# Putative tRNA-binding protein from Spiroplasma: a minibinder, variant by variant

The target is a putative tRNA-binding protein from Spiroplasma.

Target sequence: MKFFVNYVKQFDTLVINWTNSIVNQTKTIDNITLLYNNEQIIGANIVNPDIDKSKTYYLEDVHLSAYAIETLKPYFDLKENEAQFIIAKVVECSPIEGTHLSLCKVFDGQNELQIVCGAKNVRQELLTVLATVGSFMPNGMQINPGKLKGHDSFGMLCSGKELNIGHIFDNQGIIEIEANDALIGKRIWEVI

Starting binder sequence: MSKQEKEAFMAEMQRLYALYESLQSQLDKADENSKKAKELKEKIQRLKNFIAEQLKKFEEAEKQ

In silico complex, binder last:
Amino acid sequence: MKFFVNYVKQFDTLVINWTNSIVNQTKTIDNITLLYNNEQIIGANIVNPDIDKSKTYYLEDVHLSAYAIETLKPYFDLKENEAQFIIAKVVECSPIEGTHLSLCKVFDGQNELQIVCGAKNVRQELLTVLATVGSFMPNGMQINPGKLKGHDSFGMLCSGKELNIGHIFDNQGIIEIEANDALIGKRIWEVI
Amino acid sequence: MSKQEKEAFMAEMQRLYALYESLQSQLDKADENSKKAKELKEKIQRLKNFIAEQLKKFEEAEKQ
């Protein structure tokens, strides 16, 4: 499964959710606030979590994920947090006639995925960041399979701004990674 | 703002409101004059200010 996990240092709170449903009920047990959509637990906030607070954490951090799984076990059986934001290669890219979009084939290290991309800098041979289907964006959106101008799209190619890493990647458009293909399939957070 | 951008904003606001509820619940349990209560009050005030700032940005974007 994929779930959002992020330590918000300013508020000393670990924010966790595995469904992008509306939060309409809460229940607090000790330092844990369980987040509900009706009868379904969809996330939790943990205030003053027992983690290394001197560390800088990125999204989908493996130690934060493991802490969330163990801490929330009495309330919800979270599974291993699958990779969400990975380095991928644009292996084919062609304009969609009459639009500002490109139809791309993107290699994620195992499969070629069809992705529709509107970024001006998308091109063949580009190493960039793929938000996989099911990924939780920093802005609260979850990535779903889609269709744009009649073409299926199975993920999103990300900008530095969309991932809150614009200070590292300030490209006009999607992230451009200047590295060799050995990085394909790795989480972006492991190489920054 | 696009429909997608409005949906993202609403999702973010719900996360911030849930965070407010989390911090308020901890404050309600804390001893009124404790160091913990003082720190929670400060965090809650910063969160309120951040929420107000995001709402202002949304209102400005809606005028475009």

Everything below, structures and effects alike, is computed by a structure prediction model and may not reflect real binding.

## 1. Leu19 to Tyr and Gln26 to Arg

Following Leu19 to Tyr and Gln26 to Arg, this binder is predicted to bind the target far less tightly than the parent (the best design so far, here the starting one). Both positions are on the binder's first helix. In the parent, Leu19 packs against the target's Phe11 and Thr13, while the Gln26 side chain hydrogen-bonds to the backbone of target Asp30 and rests on Asn31 and Val47. The model can't place the variant with any confidence, so there are no new contacts to read. A bulkier, more polar Tyr may suit the Phe11 patch poorly, but the two mutations came together and either could be responsible. The parent stays as it was.

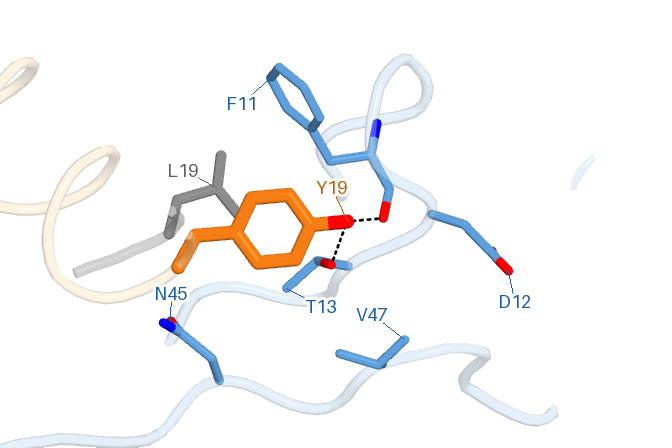
Leu19 to Tyr in close-up, with the old side chain in gray, the new one in orange, and target residues Phe11, Asp12, Thr13, Asn45 and Val47 in blue. The close-ups each come from a single predicted structure, whose polar contacts are dashed; the description keeps to bonds found in a majority of the models.

## 2. Arg15 to Glu

Within the binder, the Arg15 to Glu change is predicted to cause a large drop in affinity for the target. Arg15, also on helix 1, lies against the target's Phe4 and hydrogen-bonds to Asn17. With Glu there, the model no longer settles on a reliable placement, so the fate of those two contacts is unknown. The mutation swaps a positive charge for a negative one on a shorter side chain, and a likely reading is that a negative charge is poorly tolerated beside Phe4. Arg15 stays in the parent.

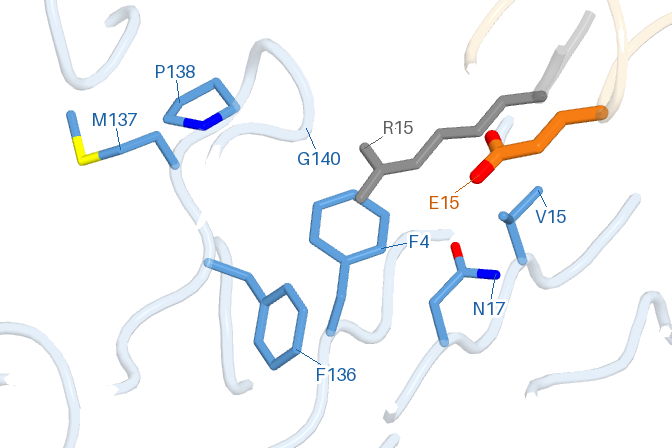
Arg15 to Glu in close-up, with target residues Phe4, Val15, Asn17, Phe136, Met137, Pro138 and Gly140.

## 3. Leu19 to Ile

Next to the parent, the Leu19 to Ile variant is predicted to bind the target better. Ile19 keeps the packing on the target's Phe11 and Thr13 and adds Val15. Nearby, the binder's Gln14 picks up a hydrogen bond to the backbone of target Ser21 and touches Val23, while the binder's Leu23 gives up Phe11 and keeps Val47. Leu and Ile are both greasy and equal in size, so the gain probably comes from how the branched side chain fits among these residues. Ile19 is carried forward, and this variant is the new parent.

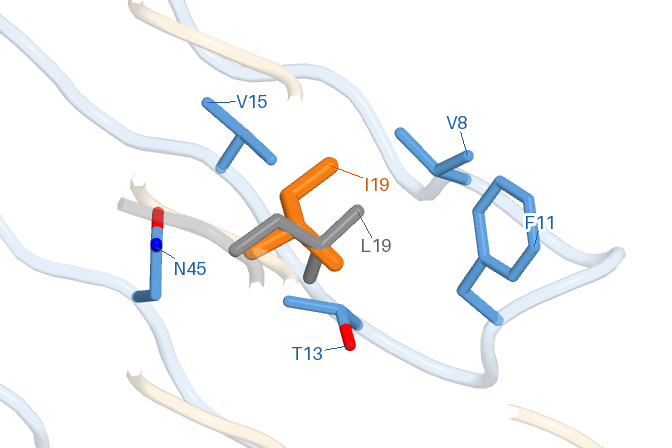
Leu19 to Ile in close-up, with target residues Val8, Phe11, Thr13, Val15 and Asn45.

## 4. Leu23 to Asp and Lys29 to Ala

The variant with Leu23 to Asp and Lys29 to Ala is predicted to lose a great deal of affinity for the target. In the parent, Leu23 packs on the target's Val47, and the Lys29 side chain, further along helix 1, hydrogen-bonds to the backbone of target Asp30. The variant gets no trustworthy placement. Asp puts a charge where a greasy side chain met a greasy residue, and Ala can't make the Lys hydrogen bond. Either change could hurt, and this pair alone doesn't say which matters more. Neither is kept.

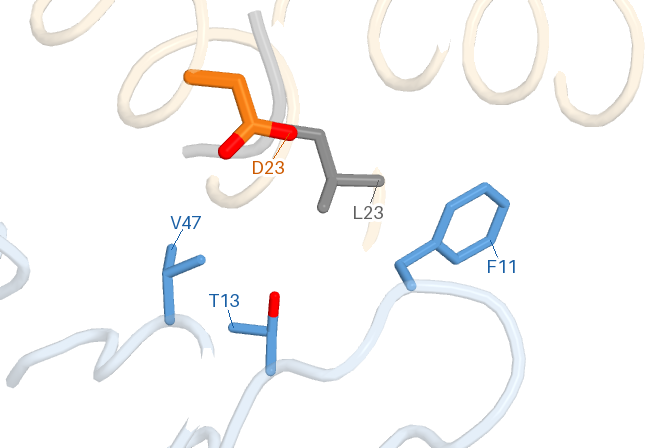
Leu23 to Asp in close-up, with target residues Phe11, Thr13 and Val47.

## 5. Leu47 to Ile

If Leu47 to Ile is tested, it should come out about level with the parent, according to the prediction. Position 47 is on the binder's second helix, where Leu packs on the target's Phe11, and Ile does the same. The binder's Glu7 also gains a contact with target Met141, with no visible benefit overall. One greasy side chain has replaced another of the same size, which probably explains why so little changes. The parent keeps Leu47.

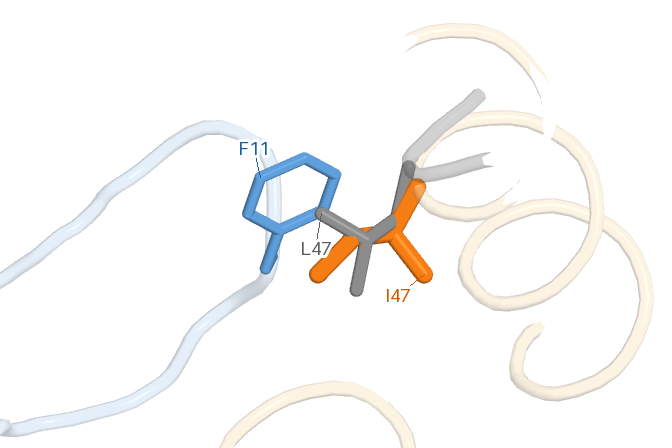
Leu47 to Ile in close-up, with target residue Phe11.

## 6. Gln14 to Phe and Lys29 to Asn

Following Gln14 to Phe and Lys29 to Asn, this binder is predicted to bind the target far less tightly. Gln14 works in two ways in the parent: its side chain hydrogen-bonds to the backbone of target Ser21 and Val23, and it packs on Ile22 and Val23. Lys29 again supplies its hydrogen bond to the backbone of Asp30. The model offers no dependable arrangement for the variant. Phe can't form hydrogen bonds through its side chain, so losing those at Ser21 and Val23 is a plausible cause, but the shorter Asn29 may contribute too. The parent is unchanged.

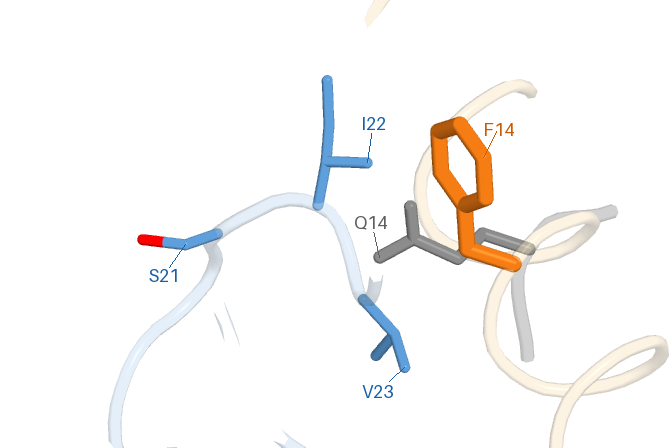
Gln14 to Phe in close-up, with target residues Ser21, Ile22 and Val23.

## 7. Leu23 to Asp

Within the binder, the Leu23 to Asp change is predicted to decrease affinity for the target by a large margin. This is one half of the pair in variant 4, now with Lys29 intact. Leu23 packs on the target's Val47 in the parent, and the Asp variant again has no pose worth interpreting. A charged side chain facing Val47 is the likely problem. The single mutation is enough for a large predicted loss, so variant 4 says little about Lys29. Leu23 stays.

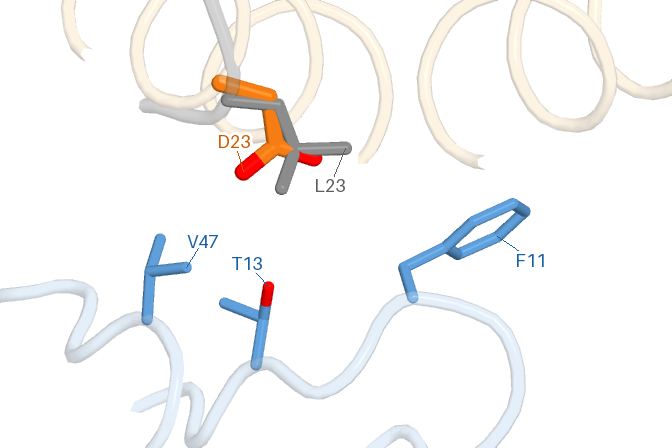
Leu23 to Asp in close-up, the variant laid onto the parent's pose, with target residues Phe11, Thr13 and Val47.

## 8. Leu23 to Pro

Next to the parent, the Leu23 to Pro variant is predicted to bind the target far worse. The position is the same, and so is the contact at stake, Leu23 on the target's Val47. Once more the model can't commit to a placement. Pro isn't charged, so charge can't be the explanation here. Pro is well known for disrupting helices, and position 23 is within helix 1, which carries most of the binder's contacts. The parent still has Leu23.

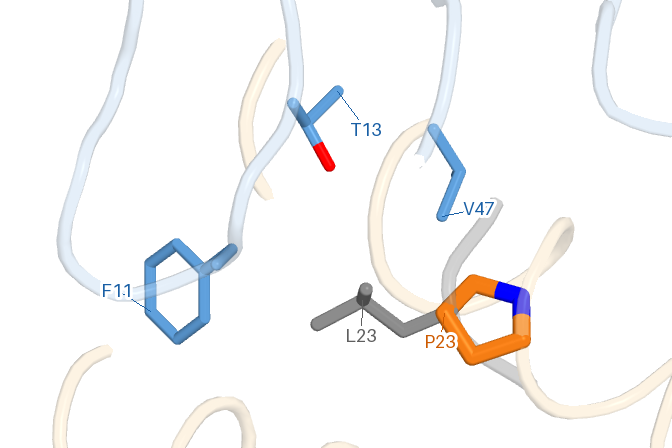
Leu23 to Pro in close-up, with target residues Phe11, Thr13 and Val47.

## 9. Phe50 to Tyr

The Phe50 to Tyr variant is predicted to keep roughly the affinity of the parent. Phe50 is on helix 2 and has no steady contact with the target, and neither does Tyr50. The mutation adds only a hydroxyl group at a spot that does little at the interface, so a flat result is unsurprising. Phe50 remains in the parent.

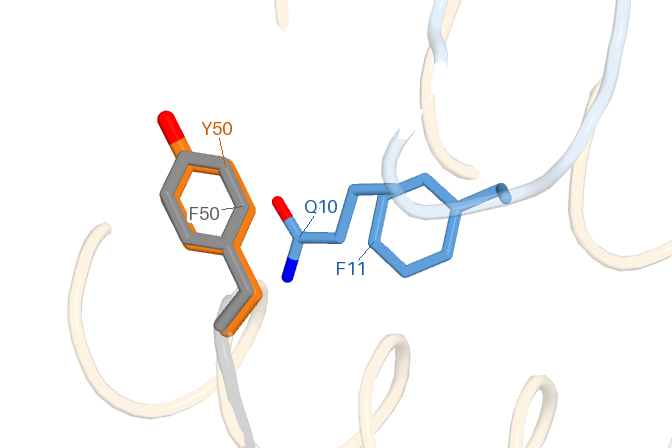
Phe50 to Tyr in close-up, with target residues Gln10 and Phe11.

## 10. Ala11 to Gly

If Ala11 to Gly is tested, the prediction is that it should come out about level with the parent. Ala11, on helix 1, packs on the target's Gly140. Gly11 has no side chain to do that and makes only marginal contact with Asn139. Ala's single methyl group was probably contributing little. The parent keeps Ala11.

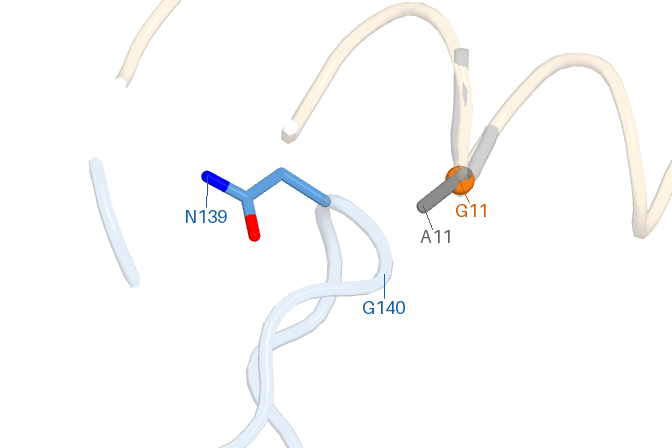
Ala11 to Gly in close-up, with target residues Asn139 and Gly140.

## 11. Ala11 to Val

Following Ala11 to Val, this binder is predicted to bind the target more tightly. Val11 holds on to the target's Gly140 and reaches Asn20 as well, and the binder's Glu7 now packs on Met141. The likely reason is size: Val offers more greasy surface than Ala, and there seems to be room for it. Val11 is carried forward with Ile19 in the new parent.

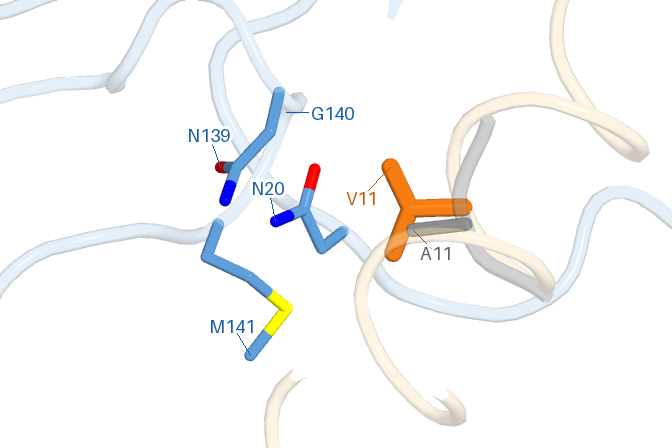
Ala11 to Val in close-up, with target residues Asn20, Asn139, Gly140 and Met141.

## 12. Ser22 to Leu and Phe50 to Tyr

Within the binder, the Ser22 to Leu and Phe50 to Tyr changes together are predicted to decrease affinity for the target greatly. Ser22, on helix 1, hydrogen-bonds to the target's Thr33 and Asn45, while Phe50 only grazes Gln10 and Phe11. The variant has no reliable pose. Phe50 to Tyr made little difference alone in variant 9, so suspicion falls on Leu22, which is larger and can't hydrogen-bond through its side chain. That remains an inference, since Leu22 was never tried alone. Neither mutation is kept.

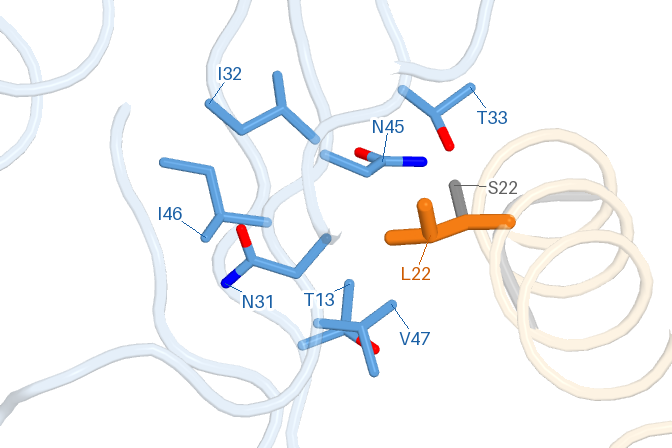
Ser22 to Leu in close-up, the variant laid onto the parent's pose, with target residues Thr13, Asn31, Ile32, Thr33, Asn45, Ile46 and Val47.

## 13. Leu23 to Phe

Next to the parent, the Leu23 to Phe variant is predicted to bind the target far worse. This time the contacts can be read. Phe23 stays on the target's Val47 and adds Phe11, but the binder's Ile19 loses Phe11, and Gln26 loses both its hydrogen bond to the backbone of Asp30 and its packing on Asn31. The larger ring probably gains its contact at its neighbors' expense. Leu23 stays in the parent.

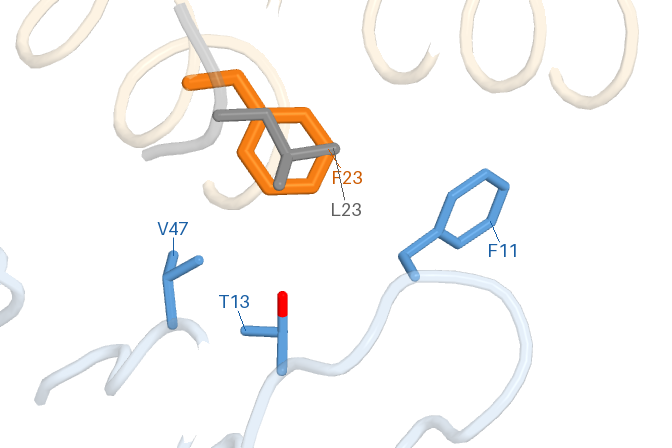
Leu23 to Phe in close-up, with target residues Phe11, Thr13 and Val47.

## 14. Gln4 to Tyr and Arg15 to Ile

The variant with Gln4 to Tyr and Arg15 to Ile is predicted to gain affinity for the target. Gln4, near the start of helix 1, has no steady contact in the parent, whereas Tyr4 packs on the target's Met141. Arg15 gives up Phe4 and its hydrogen bond to Asn17, and Ile15 packs on Val15 of the target instead. Around them, the binder's Val11 reaches Met141, Glu12 reaches Asn139 and Ile19 reaches Val8, while Ala8 lets go of Asn139 and Met141. Added greasy contact probably outweighs the lost hydrogen bond, though the share due to each mutation is unknown. Both are carried forward in the new parent.

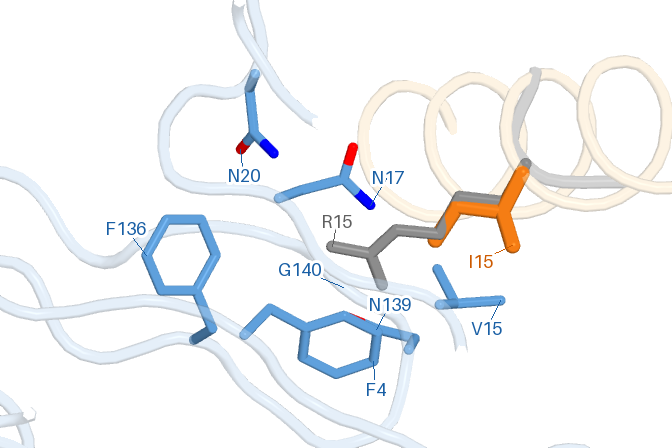
Arg15 to Ile in close-up, with target residues Phe4, Val15, Asn17, Asn20, Phe136, Asn139 and Gly140.

## 15. Ile19 to Thr and Gln26 to Asn

If Ile19 to Thr and Gln26 to Asn are tested together, the variant should come out behind the parent, according to the prediction. Ile19 packs on the target's Val8, Phe11, Thr13 and Val15, and Thr19 keeps only Thr13. Asn26 still touches Val47 but loses Asn31 and the hydrogen bond to the backbone of Asp30. The binder's Lys29 loses its own bond to that backbone, while Lys43 gains packing on Asp12. Thr is more polar than Ile and Asn is shorter than Gln, so both may contribute. The parent is unchanged.

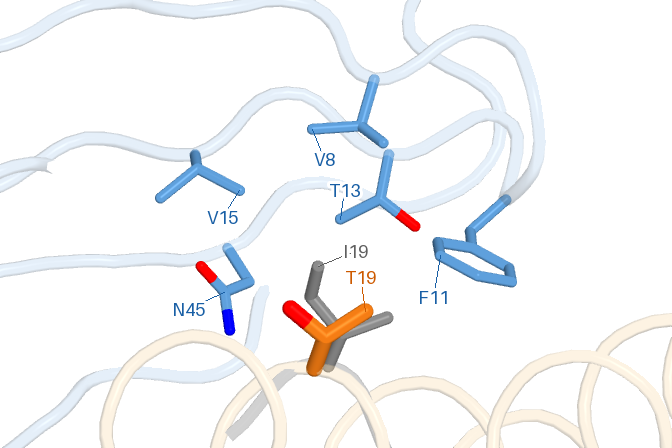
Ile19 to Thr in close-up, with target residues Val8, Phe11, Thr13, Val15 and Asn45.

## 16. Tyr4 to Phe and Phe50 to His

Following Tyr4 to Phe and Phe50 to His, this binder is predicted to bind the target about as tightly as the parent. Phe4 packs on the target's Met141 just as Tyr4 does, which suggests that the aromatic ring matters more than the hydroxyl. His50, like Phe50, makes only a glancing contact with Phe11. The binder's Ala8 regains Met141, without a clear overall effect. The parent keeps Tyr4 and Phe50.

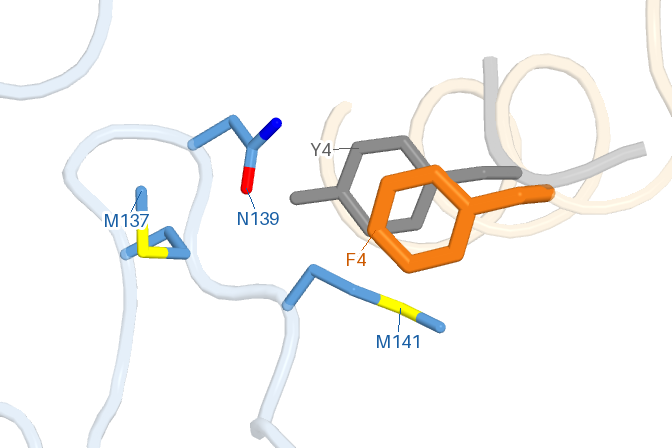
Tyr4 to Phe in close-up, with target residues Met137, Asn139 and Met141.

## The final design

The best design is variant 14, which carries Gln4 to Tyr, Ala11 to Val, Arg15 to Ile and Leu19 to Ile. It is predicted to bind far better than the starting design.

Final binder sequence: MSKYEKEAFMVEMQILYAIYESLQSQLDKADENSKKAKELKEKIQRLKNFIAEQLKKFEEAEKQ

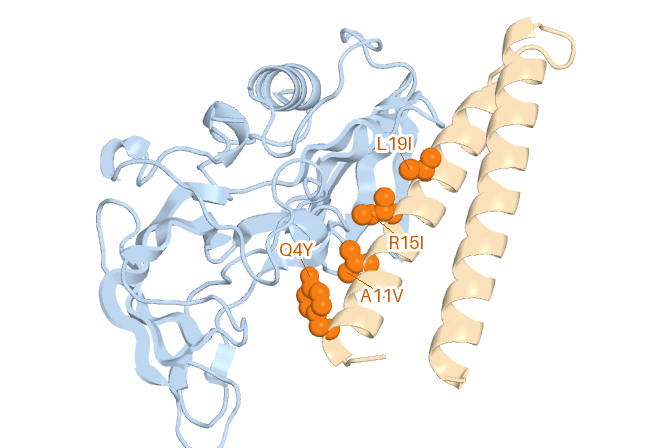
The whole final complex, with the target in pale blue, the binder in pale orange, and the side chains that differ from the start as orange spheres.

## What this target wants from a binder

The predictions favor a first helix that presents greasy side chains of the right size, flanked by a few well-placed polar ones. Position 19 is best as Ile, against the target's Val8, Phe11, Thr13 and Val15; Tyr and Thr fared worse there, though each came with a change at Gln26. Position 23 wants Leu against Val47, since Asp, Pro and Phe all cost a great deal. Position 11 rewards Val over Ala or Gly, near Asn20, Gly140 and Met141. Position 15 accepts Ile but not Glu, and position 4 suits an aromatic residue on Met141, although Ile15 and Tyr4 arrived together and their separate worth is unknown.

Among the polar positions, the safest course is to keep Gln14, Ser22, Gln26 and Lys29, which hydrogen-bond to the target. Every variant that changed one of them was predicted to be worse, but always with a second mutation, so the evidence is suggestive only, and weakest for Lys29. On helix 2, position 47 needs a greasy side chain on Phe11, with Leu and Ile equivalent, and position 50 matters little. Above all, avoid a negative charge at positions 15 and 23, and avoid extra bulk at position 23.